# Substitutions in a minibinder against a Synechococcus lysozyme inhibitor

The target was the membrane-bound lysozyme inhibitor of c-type lysozyme from an unclassified Synechococcus.

Target sequence: MLRCLAAAALLGGLSSSLLCLKAEELSLQKESSSSYRCSGGEQLEATYYGLRDGSLAFVRLRLPDGRQLTLPQISSASGARFSADSKFTWWIKGNSGFLQQRDSHGKWNVTLKDCDSVT

Starting binder: NDEEADEALDKMGERFDKAHGRKVNEGKIMFRILRKAYKKGMSADEMKAAAEKFSEELDIPTEEEIAMMLDEFLEFAKSQ

Predicted complex (target, then binder):
Amino acid sequence: MLRCLAAAALLGGLSSSLLCLKAEELSLQKESSSSYRCSGGEQLEATYYGLRDGSLAFVRLRLPDGRQLTLPQISSASGARFSADSKFTWWIKGNSGFLQQRDSHGKWNVTLKDCDSVT
Amino acid sequence: NDEEADEALDKMGERFDKAHGRKVNEGKIMFRILRKAYKKGMSADEMKAAAEKFSEELDIPTEEEIAMMLDEFLEFAKSQ
Repeated sequence: MLRCLAAAALLGGLSSSLLCLKAEELSLQKESSSSYRCSGGEQLEATYYGLRDGSLAFVRLRLPDGRQLTLPQISSASGARFSADSKFTWWIKGNSGFLQQRDSHGKWNVTLKDCDSVT
Repeated sequence: NDEEADEALDKMGERFDKAHGRKVNEGKIMFRILRKAYKKGMSADEMKAAAEKFSEELDIPTEEEIAMMLDEFLEFAKSQ
């Protein structure tokens, strides 16, 4: 667990320092974390991430049943929408959100409704 | 044509996540990170370092899985 400067000193090489510097440009930033309570009494945790250069954003969700999802942000005309094109969409606007899931017939259904941020 | 590339990488990540018993989309995110590193002109070693820093924050994927993803990504990039 050496820091970049310590690794450069041990190796005596600029290449280790340059490698760390380039990787730093894509450093993951934890943007915020929120807990939500949904209308059925369900609780959902969301942690929002982005790259330092602003070129990618995603959310990690802990669902009421304990599963964790990672959903990239996709285009949205209103609010912010995070979706994997196979199963889940998390859609937020202001302090509210809802979760959609795709059923076996390919239909999207709201499965967590009226989720309001409590933190 | 970033939308087409991101869609292709999302499918690659979905297959990788399924093949490795994962039910979350970390593979999709990792492939997008690799593409962004690649477009910035990073070498394979630099791209691996970026993926490893990402892995430290999310506690996945393993070093071996990162090497596999990098190989898959570089094959994808050659086909573009």

All structures and binding effects described here were computed rather than measured.

## 1. K53I

In binder helix 3, K53I replaced a lysine that formed a salt bridge with target E24. The substitution probably improved binding greatly, and this variant became the parent. I53 rested against target A7, while binder K28 and I29 gained contacts around target T70. A nonpolar side chain may have suited the small, helical alanine, though the shifts elsewhere could also have contributed.

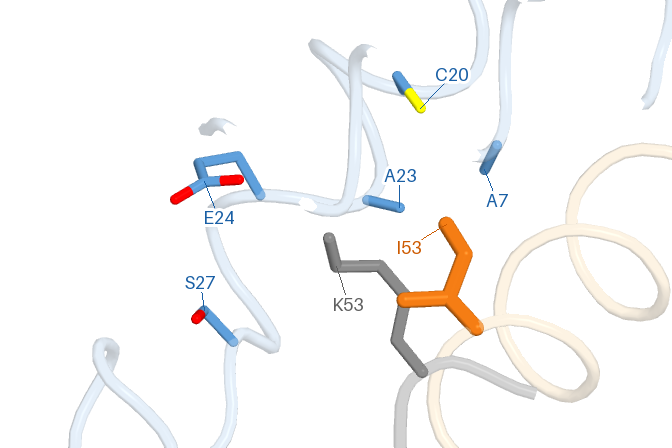
K53I, with the old side chain in gray, the new in orange, and target A7, C20, A23, E24 and S27 in blue. Dashes in these pictures mark polar contacts in a single prediction; a bond that most other predictions lack is treated as absent in the text.

## 2. E26N, K36N and A49W

Binder E26 had paired with target R60 and hydrogen-bonded to T70, binder K36 had bonded to the target's S55 backbone, and binder A49 had touched target L19. The model suggested that these substitutions left affinity far lower. Both asparagines made hydrogen bonds, and W49 spread across target C4, L19, C20 and A23, but the salt bridges to target R60 and R3 disappeared. The added surface apparently did not compensate, although no single substitution could be blamed.

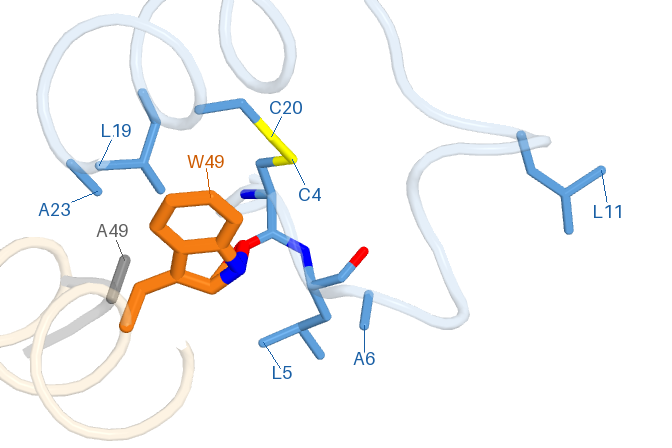
A49W among target residues including C4, L19, C20 and A23.

## 3. N25G

N25, in the binder loop before helix 2, only grazed target T70. With glycine there, predicted binding went down. Neighboring V24 settled against target L69 and F88 and made a backbone hydrogen bond with T70, but binder E26 and K28 lost their bonds to that threonine. Glycine's flexibility seemingly allowed a trade that did not pay in this parent.

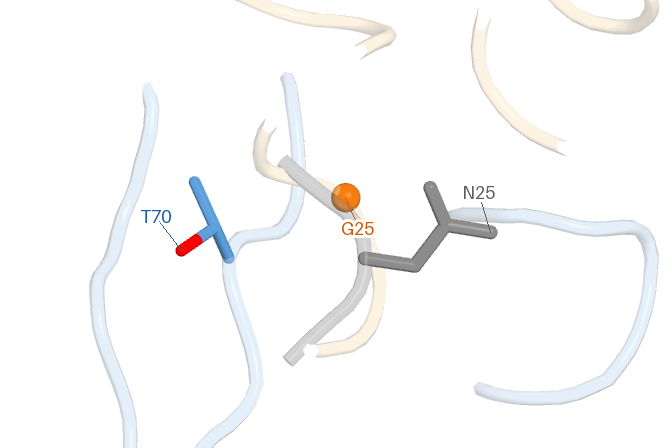
N25G beside target T70, with the old binder superposed on the new pose.

## 4. N25G, I33F and K36R

N25G was next combined with two substitutions in helix 2, where I33 had touched target L51 and K36 had engaged target S55. This variant was predicted to be a better binder than the parent, and all three substitutions were carried forward.

F33 reached target L26 as well as L51. R36 kept the bond to the S55 backbone and lay along target L51 and L56, while the loop made the same trade as before. Since N25G alone had hurt, the gain likely involved one or both larger side chains covering these leucines.

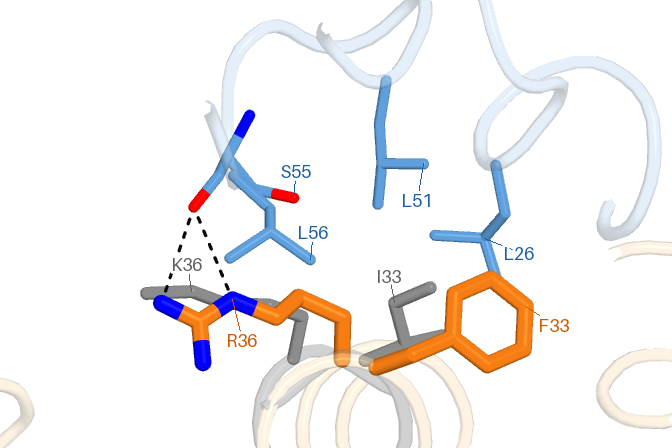
K36R and I33F with target L26, L51, S55 and L56.

## 5. I29F, R36T and L58Y

Binder I29 had sat against target F58, T70 and P72, and binder R36 against target L51, S55 and L56. Binder L58 had nestled among target L28, Y49, F58 and R60. Together the substitutions probably impaired binding severely. F29 shifted away from T70 and P72, T36 made only glancing contacts, and Y58 lost target F58. Oversized rings, the shorter threonine or both may have spoiled the fit.

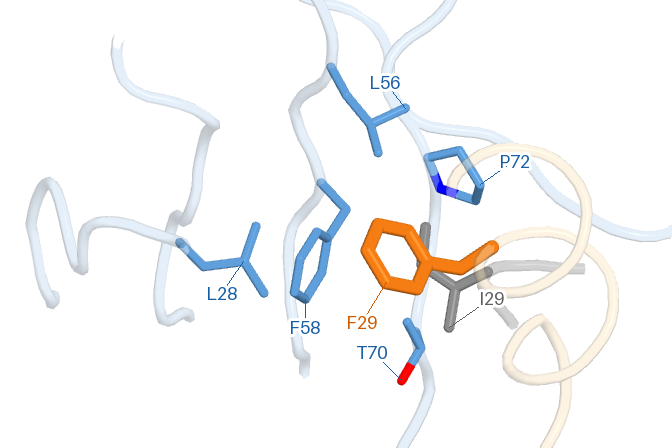
I29F with target L28, L56, F58, T70 and P72.

## 6. K23R

The binder's loop residue K23 brushed target Q68. The model suggested that arginine left affinity about where it was, so the parent was kept. R23 lay more fully against Q68 but also approached the positive charge of target R60, and the two effects may have cancelled.

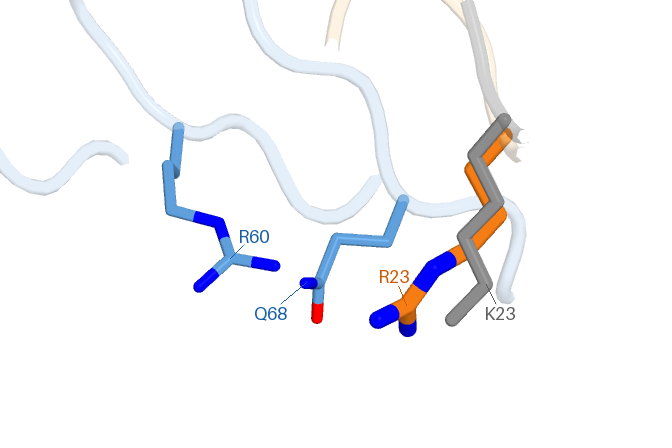
K23R near target R60 and Q68.

## 7. E57I

E57, in binder helix 3, touched target L28 and formed a salt bridge with target R3. With E57I, predicted binding fell. Isoleucine retained L28 but lost R3, which suggested that the carboxylate was the useful part of this side chain.

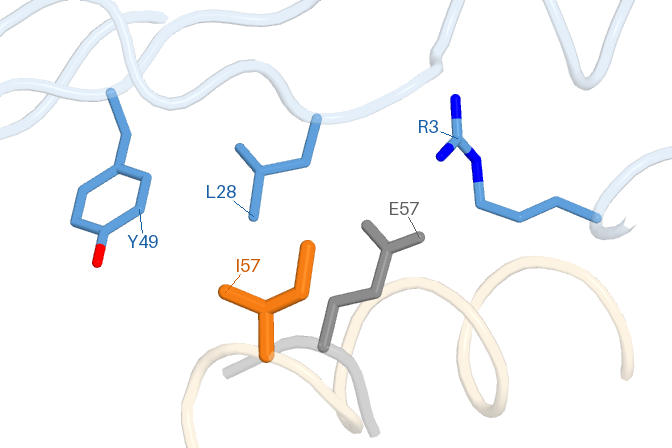
E57I with target R3, L28 and Y49.

## 8. E14K, D45G and L58W

Binder E14 had lain against the like-charged target D85, binder D45 had skimmed target L11, and binder L58 had occupied the patch around target Y49 and F58. The variant was predicted to be a far worse binder than the parent. It could not be placed reliably on the target, so its contacts offered no explanation. Tryptophan may have been too bulky, or glycine may have destabilized helix 3.

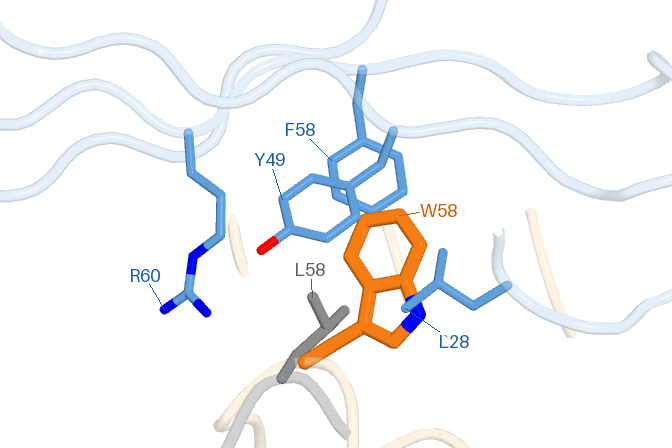
L58W superposed on the parent's pose, with target L28, Y49, F58 and R60.

## 9. K28V, E52W and L58Q

Binder K28 had touched target P72 and A84 and paired with D85. Binder E52 had scarcely reached target L10, and binder L58 had filled its largely hydrophobic patch. These substitutions probably weakened binding greatly, and again no dependable pose emerged. A polar glutamine in that patch was a plausible cause, but L58 was never changed alone.

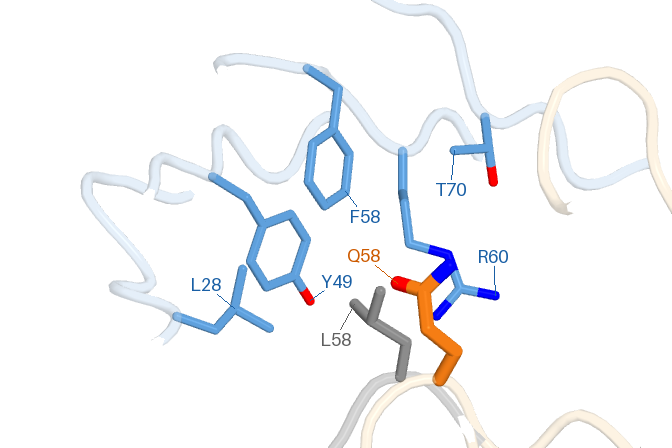
L58Q overlaid on the parent's pose, with target L28, Y49, F58, R60 and T70.

## 10. I53K

I53K restored the starting lysine where isoleucine now touched target A7 and L10. The model suggested that affinity stayed roughly where it was, and the parent kept I53. The lysine found no stable partner, and binder E46 and A49 lost target L11. The contacts did not explain this tolerance, and isoleucine's earlier advantage apparently depended on the surrounding sequence.

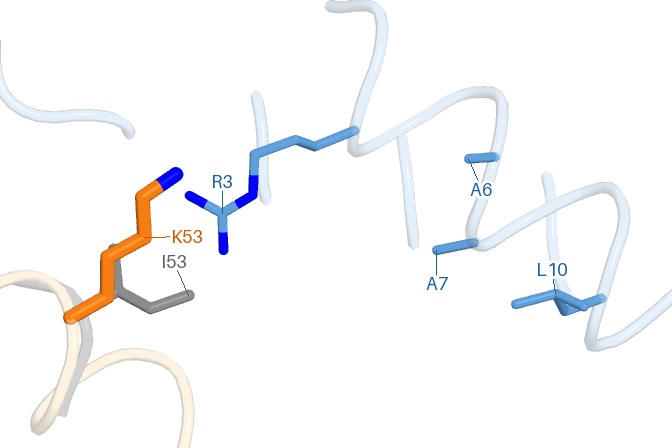
I53K with target R3, A6, A7 and L10.

## 11. K40A

K40, in binder helix 2, lay against target K22, E25 and L26 and formed salt bridges with target E25 and D53. With alanine, predicted binding dropped steeply. Both bridges vanished, binder F33 lost target L26, and binder E46 and A49 lost target L11. Lysine's reach and charge likely anchored this end of the interface.

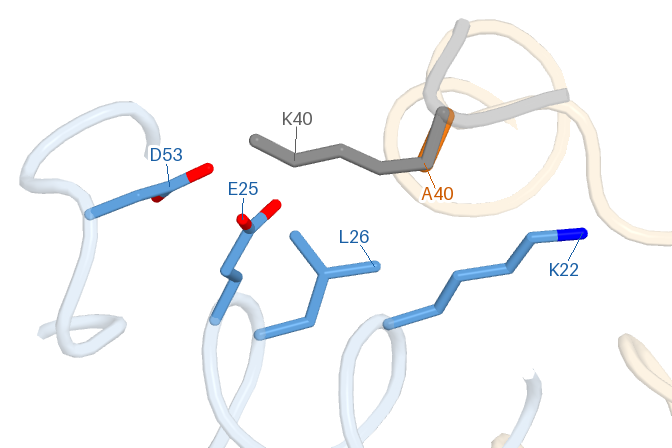
K40A with target K22, E25, L26 and D53.

## 12. V24L, E46V and I53M

Binder V24 had engaged target L69, T70 and F88, binder E46 had touched target L11 and L19, and binder I53 had met target A7 and L10. The variant was modelled as a worse binder than the parent. L24 kept its hydrophobic partners but lost the backbone bond to T70, V46 retained only L19, and M53 merely grazed target R3. The cost could have come from the loop, helix 3 or both.

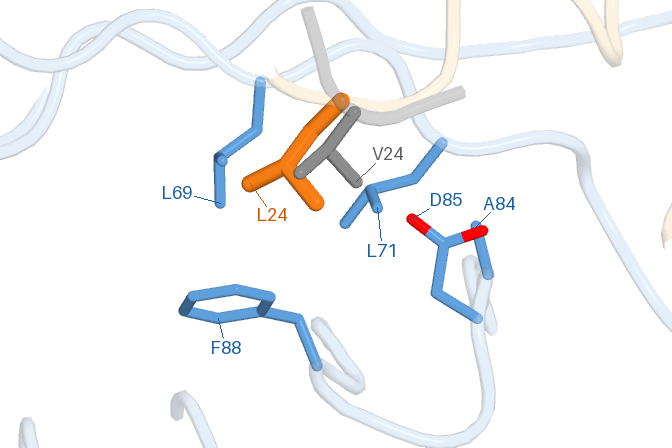
V24L with target L69, L71, A84, D85 and F88.

## 13. M42E, E52F and E57W

The binder's loop residue M42 had rested on target K22 and L26, binder E52 had skimmed target L10, and binder E57 had paired with target R3. The combination probably impaired binding severely. E42 made little contact, F52 found no lasting partner, and W57 lay on target L28 and Y49 without the salt bridge. Binder V24 also disengaged. Losing R3 likely contributed, as with E57I, though its share could not be separated.

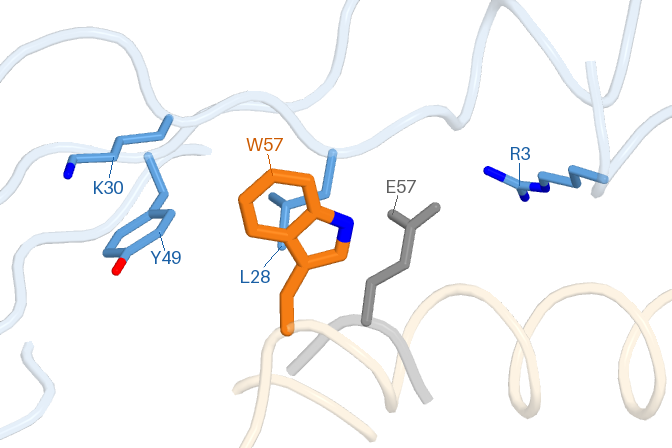
E57W with target R3, L28, K30 and Y49.

## 14. G25L

Binder G25 made only faint contact with target T70 and A84. The model suggested that leucine left affinity lower. L25 gained no steady contact, and neighboring V24 let go of target L69, T70 and F88. As asparagine had not supported those contacts either, that loop conformation seemed to need glycine.

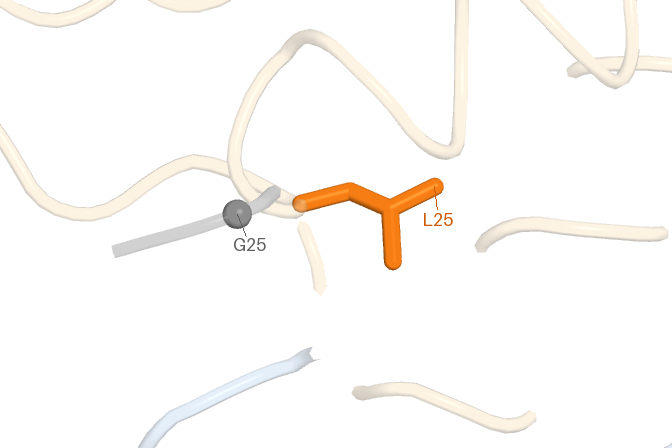
G25L, with the old binder superposed on the new pose and no target residue near enough to draw.

## 15. E52D

E52, in binder helix 3, only just reached target L10. With aspartate, predicted binding essentially stayed put, and the parent was retained. The shorter acid made no consistent contact, and presumably there had been little to lose.

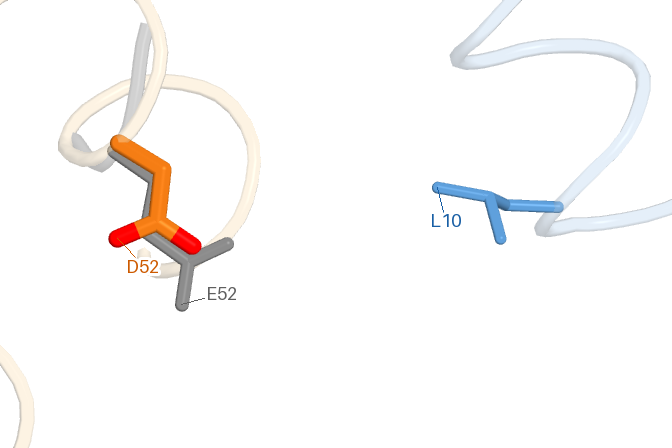
E52D near target L10.

## 16. K28A

K28, in binder helix 2, touched target P72 and A84 and formed a salt bridge with target D85. The K28A variant was predicted to be a better binder than the parent and replaced it. Alanine gave up the bridge and only brushed P72, so the contacts did not account for the gain. Its helix propensity, or relief from confining a long charged side chain, may have helped.

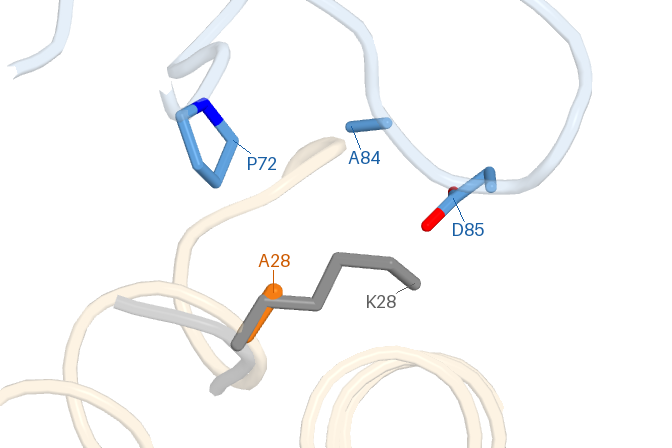
K28A with target P72, A84 and D85.

## The best design and what the predictions favor

Variant 16 was the best overall, carrying N25G, K28A, I33F, K36R and K53I. It had a confidently modelled interface and was predicted to bind far better than the start.

Final binder: NDEEADEALDKMGERFDKAHGRKVGEGAIMFRFLRRAYKKGMSADEMKAAAEIFSEELDIPTEEEIAMMLDEFLEFAKSQ

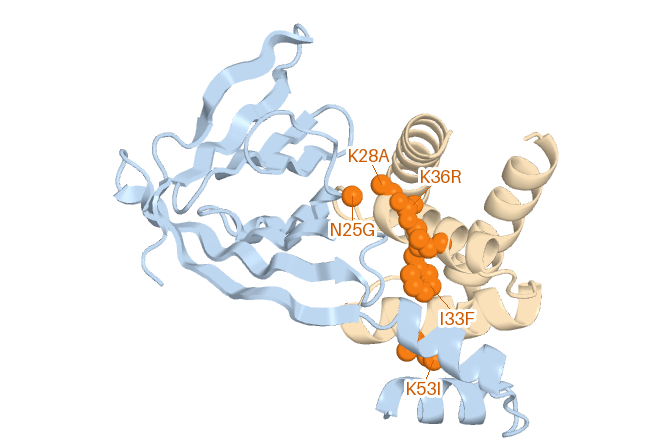
The final complex, with the target in pale blue, the binder in pale orange and side chains that differ from the start as orange spheres.

The predictions favor a hydrophobic face built from binder I29, F33, F54 and L58, covering target L26, L28, Y49, L51, L56 and F58. Around it they favor a long basic residue at binder position 40 for target E25 and D53, and an acid at position 57 for target R3. Arginine at 36, phenylalanine at 33 and glycine at 25 were favored as a set, with the glycine apparently letting binder V24 bond to the target's T70 backbone. Position 28 preferred alanine despite the lost salt bridge, and isoleucine at 53 helped in only one of two backgrounds.

The predictions argue against removing the charges at binder positions 40 and 57, or putting leucine at 25. Less certainly, since these came only in combinations, they disfavor aromatic rings at 29 and 49, short polar residues at 36, and bulky or polar replacements for L58.